User: The target is a GCN5 family acetyltransferase from Actinomycetes.

Target (residues unprefixed): MTSDDAPTAAAPLDRIAGSGAMLRDQLVLELDGRVVGDILVRVEDAWAQREVAHLAVGTQAELGWTLDPAVGGRGLATEAVRAALRIAFEGLGVRRVVASAFADNAPSLRLAERVGVRRESYAVADSLHRDLGWMDGVGYALLAEEWAARA

Starting antibody Fv (heavy H: and light L:, each numbered sequentially): VH: EVQLLESGGGLVQPGGSLRLSCAASGFSLSIFAMAWVRQAPGKGLEWVSRISGEGKKTHYADSVKGRFTISRDNSKNTLYLQMNSLRAEDTAVYYCAGPDLFIIPLGDDNGNGYYAHWGQGTLVTVSS VL: DIQMTQSPSSLSASVGDRVTITCRASQSISSYLAWYQQKPGKAPKLLIYKASNLQTGVPSRFSGSGSGTEFSLTISGLQPDDFATYYCQQYNSDSLTFGQGTKVEIK

Expert: All structures here are computed, so every effect on binding is a prediction rather than a measurement.

User: The first trial swaps S to R at position H:28 and L to P at H:101. The serine rests against G91, and the leucine, in CDR-H3, grazes L27. What happens?

Expert: The pair is predicted to boost binding and becomes the parent. Both new residues only brush the target, but H:I31 gains E90 and G91, and H:I104 gains I87. Proline may stiffen the loop helpfully.

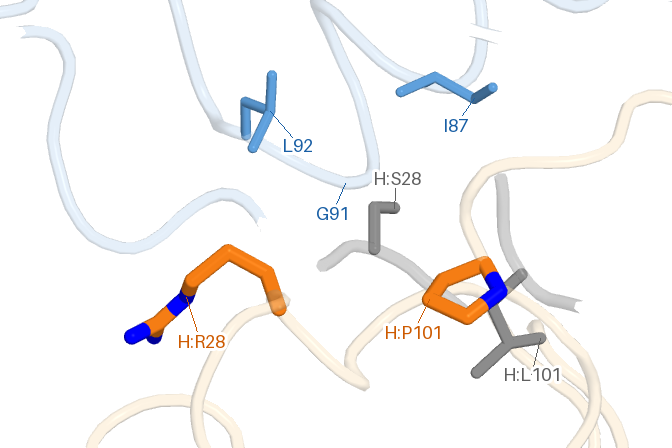
S to R at H:28 and L to P at H:101 with I87, G91 and L92; old side chains are gray, new ones orange, target residues blue. These views use one predicted model apiece and draw its polar contacts as dashes; only those that persist from model to model count as bonds in the text.

User: What about S to D at H:30, P to E at H:101 and G to N at H:107? H:S30 hydrogen-bonds to G91's backbone, H:P101 grazes L27, and H:G107's backbone bonds to E79.

Expert: The modelled interaction gets much weaker. H:D30 forms a salt bridge with R86 but sits near negative E90. The pose shifts, and H:I31 loses its new contacts. Charge repulsion and losing proline may both contribute.

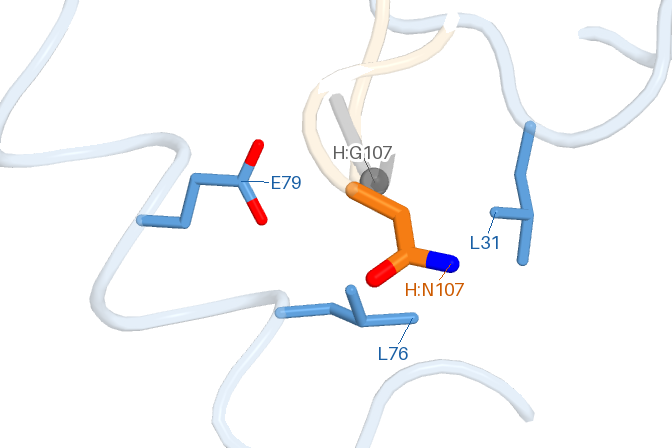
G to N at H:107, with L31, L76 and E79.

User: Suppose S to D at H:30 comes with G to N at H:26, G to I at H:107 and N to G at L:53? H:G26 has no steady contact; L:N53 lies against D32 and G33.

Expert: Predicted binding falls sharply, and no reliable pose emerges, so contacts cannot identify the cause.

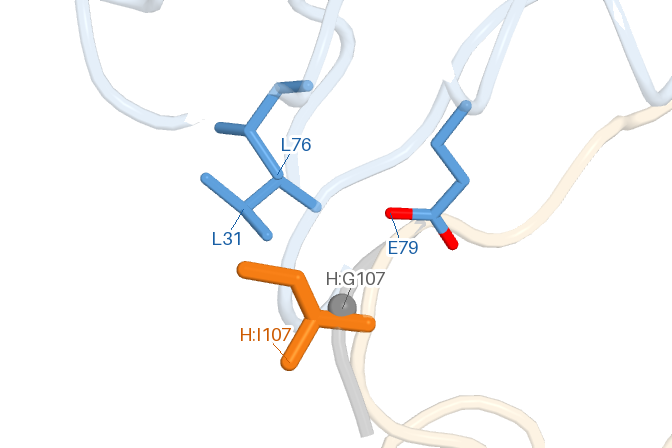
G to I at H:107, with L31, L76 and E79.

User: Next come R to F at H:28, I to Q at H:31, P to F at H:105 and T to H at L:56. H:I31 packs against R86, I87, E90 and G91. H:R28 brushes G91 and L92, H:P105 brushes E30 and E79, and L:T56 brushes E30.

Expert: These are predicted to diminish binding. Both phenylalanines find packing, and H:Q31 hydrogen-bonds to R86, but it loses E90 and G91. Isoleucine may fit that helix surface better.

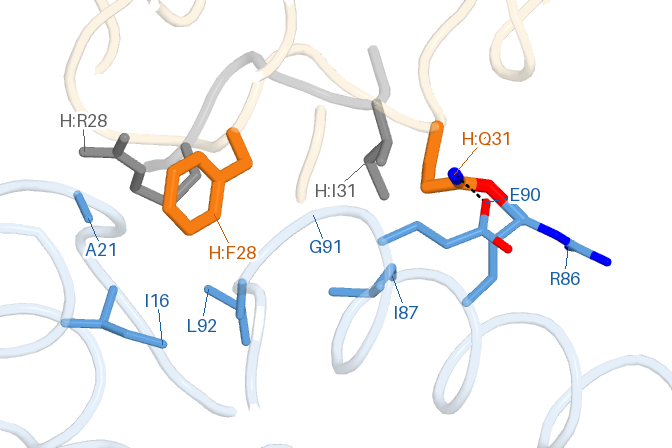
R to F at H:28 and I to Q at H:31, with I16, R86, I87 and G91.

User: And G to N at H:26, L to V at H:106 and Y to E at L:49? H:L106 sits against L76, E79 and A80, pairing backbones with E30. L:Y49 hydrogen-bonds to E30.

Expert: A much weaker interaction is predicted. H:V106 keeps those contacts and H:N26 reaches L23, but L:E49 puts a negative charge beside E30. Trading a hydrogen bond for repulsion is a plausible cause.

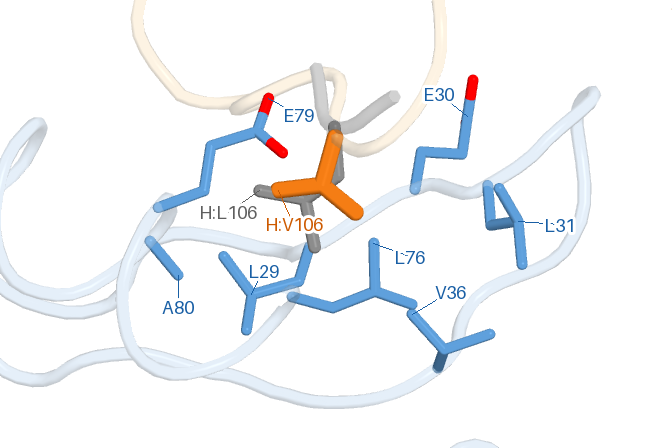
L to V at H:106, with E30, L31, L76, E79 and A80.

User: How about L to D at that same H:106, with N to W at L:53, the neighbor of D32 and G33?

Expert: The pair is predicted to diminish binding greatly, leaving no trustworthy pose. An aspartate probably suits neither greasy L76 nor acidic E79, though tryptophan's bulk could also matter.

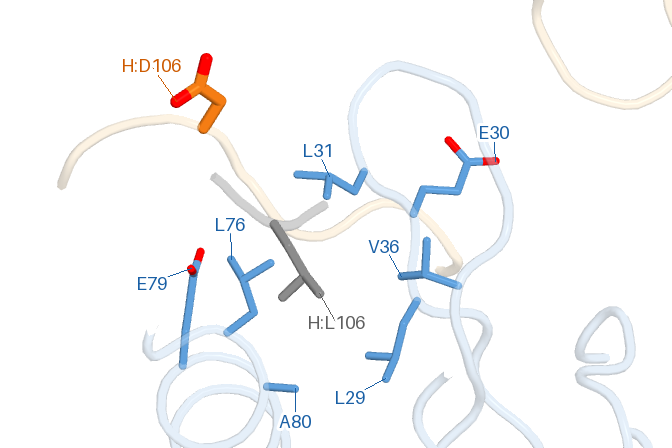
L to D at H:106, overlaid on the parent's pose, with L29, L76, E79 and A80.

User: What of G to L at H:53, E to D at H:54 and P to M at H:101? The glycine has no steady contact, the glutamate grazes R86, and the proline grazes L27.

Expert: The modelled interaction weakens greatly. The pose moves, H:D54 loses R86, H:S30 loses its G91 bond and H:I104 loses I87. Methionine still grazes L27, so any harm from it is probably through loop shape.

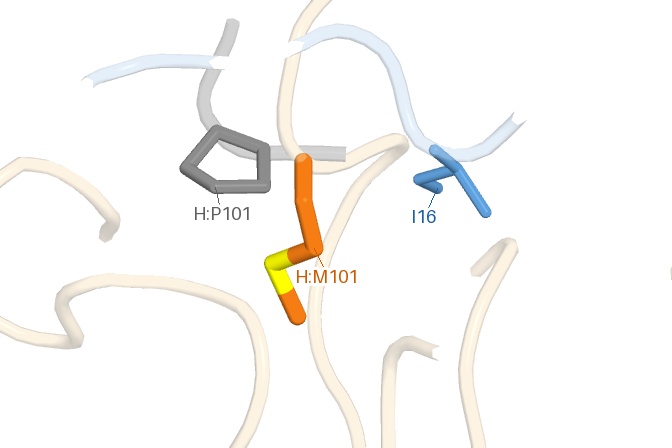
P to M at H:101, with I16.

User: Consider F to L at H:27, G to V at H:53, G to S at H:107 and Y to A at L:49. The first two lack steady contacts; the others bond to E79 and E30, respectively.

Expert: Modelled binding gets weaker. H:S107 adds a bond to E79 and H:V53 meets R86, but L:A49 loses E30, and H:S30 releases G91 as the pose shifts. Those losses may outweigh the gains.

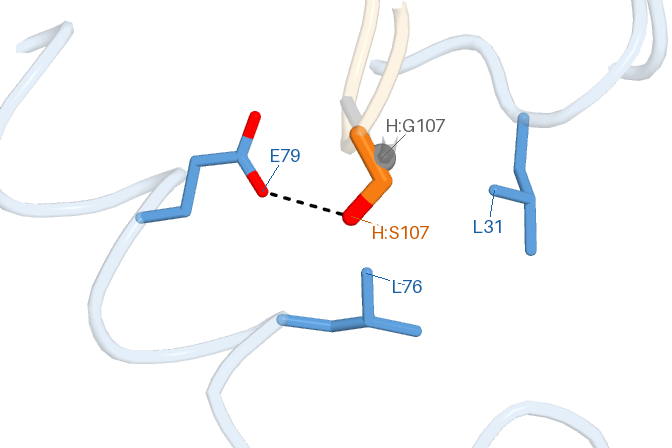
G to S at H:107, with L31, L76 and E79.

User: What about P to R at H:105, Y to D at H:114 and S to P at L:95? Only H:P105 reaches the target, brushing E30 and E79.

Expert: The modelled interaction gets stronger, making this the parent. Contacts are unchanged and don't explain it. Arginine near two glutamates may be electrostatically favorable, but no salt bridge appears.

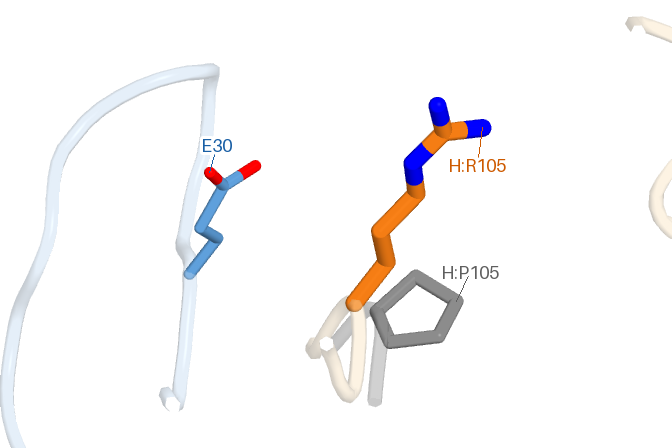
P to R at H:105, with E30.

User: Now take G to T at H:26, F to L at H:27, S to D at H:30 and L to P at L:54. Only H:S30 makes steady contact, bonding to G91.

Expert: Predicted binding drops steeply. H:D30 loses that bond, the pose shifts, and H:F102 leaves R24 and L27. Aspartate cannot donate a hydrogen bond as serine does, which may explain why all three variants carrying it fare poorly.

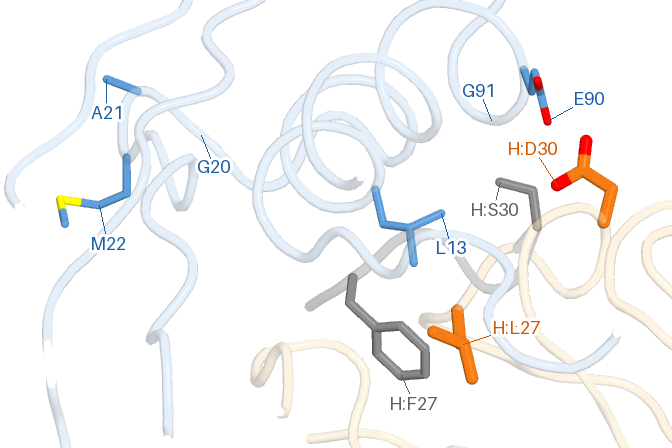
S to D at H:30 and F to L at H:27, with M22, E90 and G91.

User: And F to Y at H:27, I to L at H:31 and D to A at H:108? H:F27 lacks steady contact, H:I31 covers R86, I87, E90 and G91, and H:D108 grazes E79.

Expert: This is predicted to diminish binding. Leucine keeps all four partners, yet the pose shifts and H:S30's bond disappears. A different branching shape may displace that neighbor.

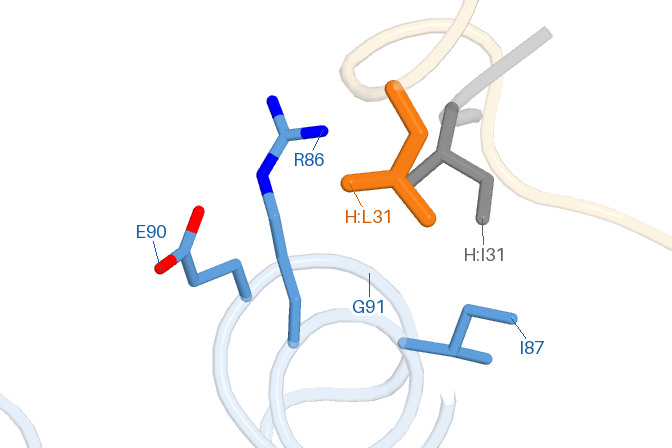
I to L at H:31, with R86, I87, E90 and G91.

User: What if two swaps are reversed: P to L at H:101, grazing L27, and R to P at H:105, brushing E30 and E79?

Expert: The modelled interaction gets far weaker. Those light contacts persist, but the pose moves, H:R28 loses L92, and H:I31 loses E90 and G91. At least one reversed residue seems to help position the antibody.

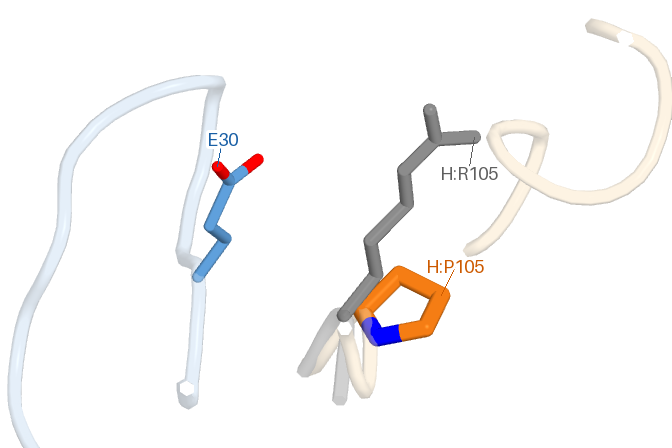
R to P at H:105, with E30.

User: How do R to Q at H:28 and L to T at H:106 fare? The arginine now rests on L92, and the leucine on L29, L76, E79 and A80.

Expert: They are predicted to diminish binding. H:Q28 bonds to G20, and H:T106 to L76's backbone and E79, but packing against L76, E79 and A80 is lost. Polar bonds may not repay that loss.

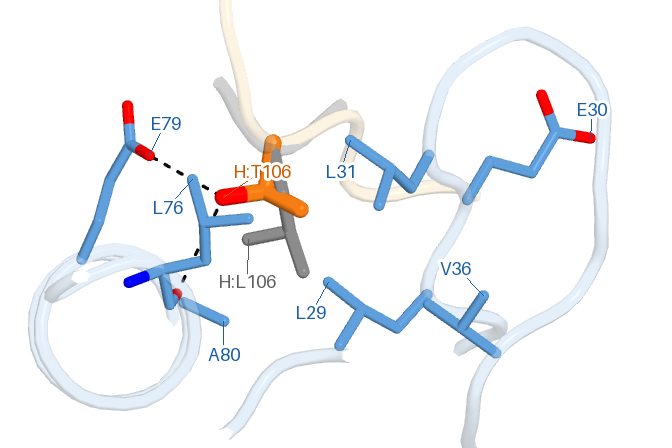
L to T at H:106, with L29, L31, L76, E79 and A80.

User: Then R to H at H:28, G to A at H:107 and L to Y at L:54? The first touches L92, the second bonds to E79, and the third has no steady partner.

Expert: Predicted binding is about unchanged, so the parent stays. H:A107 keeps its backbone bond. H:H28 adds I16, G20 and M22, while H:I31 trades R86 and E90 for M22 and L92, perhaps an even exchange.

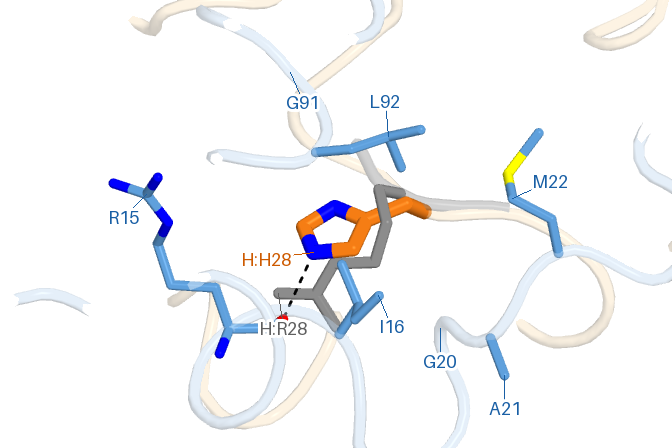
R to H at H:28, with I16, G20, M22 and L92.

User: What about L to I at H:29, which has no steady contact, and P to I at H:101, grazing L27?

Expert: A large loss of binding is predicted. Their own contacts are unchanged, but H:S30's bond to G91 goes. Every variant replacing this proline has fared badly, suggesting a structural role.

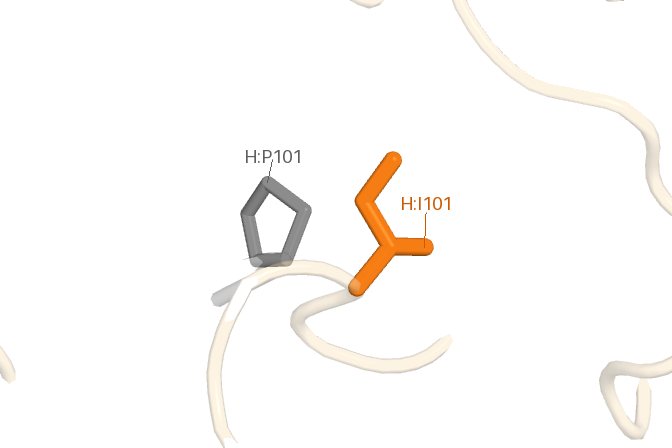
P to I at H:101, with no target residue close enough to draw.

User: And L to I at H:29 with F to Y at H:32, F to Y at H:102 and D to P at H:109? Only H:F102 has steady contacts, packing against R24 and L27 and pairing backbones with V28.

Expert: The set is predicted to boost binding and becomes the parent. H:Y102 keeps those contacts, adds M22 and L23, and hydrogen-bonds to L23's backbone. H:Y32 brushes I87, and H:G26 pairs backbones with S19. The added hydroxyl at H:102 plausibly helps, though it is never tested alone.

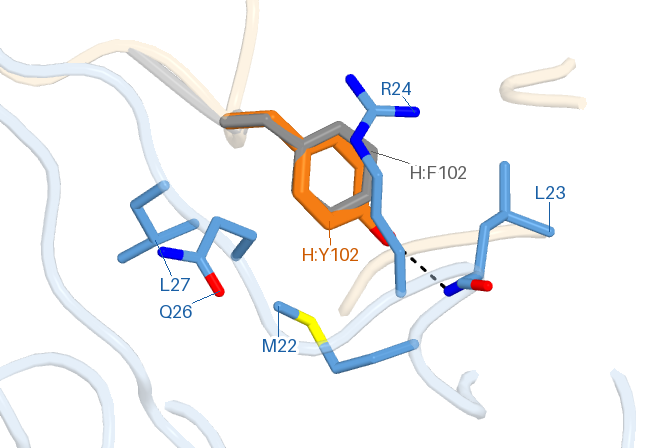
F to Y at H:102, with M22, L23, R24 and L27.

User: Which design is best overall?

Expert: That one, combining the first, ninth and sixteenth trials. It has a confidently modelled interface and is predicted to bind far more strongly than the start.

Final sequence: VH: EVQLLESGGGLVQPGGSLRLSCAASGFRISIYAMAWVRQAPGKGLEWVSRISGEGKKTHYADSVKGRFTISRDNSKNTLYLQMNSLRAEDTAVYYCAGPDPYIIRLGDPNGNGDYAHWGQGTLVTVSS VL: DIQMTQSPSSLSASVGDRVTITCRASQSISSYLAWYQQKPGKAPKLLIYKASNLQTGVPSRFSGSGSGTEFSLTISGLQPDDFATYYCQQYNSDPLTFGQGTKVEIK

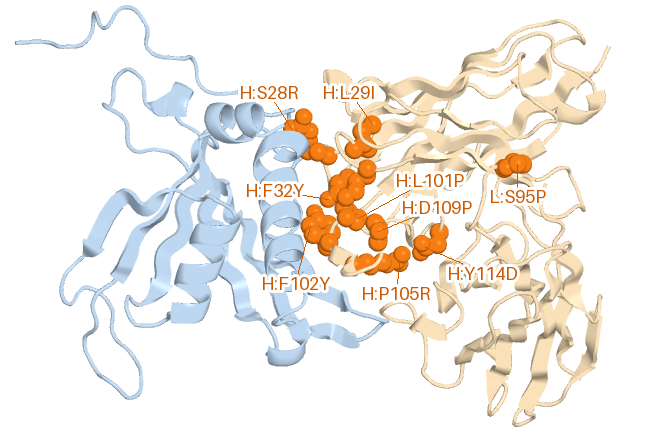
The final complex, target pale blue and antibody pale orange, with side chains changed from the start as orange spheres.

User: What does this target want from a binder?

Expert: The predictions favor a CDR-H3 that pairs backbones with the target strand at V28 and E30. Around that pairing, they favor tyrosine at H:102 against M22 to L27, hydrophobic H:I104 and H:L106 between strand and helix, and a small H:107 bonding to E79. Proline at H:101 and arginine at H:105 appear to help indirectly.

At the helix end, they favor isoleucine at H:31 and serine at H:30 bonding to G91's backbone, while H:28 seems more tolerant. L:Y49 supplies a hydrogen bond to E30.

They disfavor acids at H:30, H:106 and L:49, all near target glutamates, along with polar replacements for H:I31 or H:L106 and loss of H:P101. Since swaps always come in groups, these individual preferences remain inferences.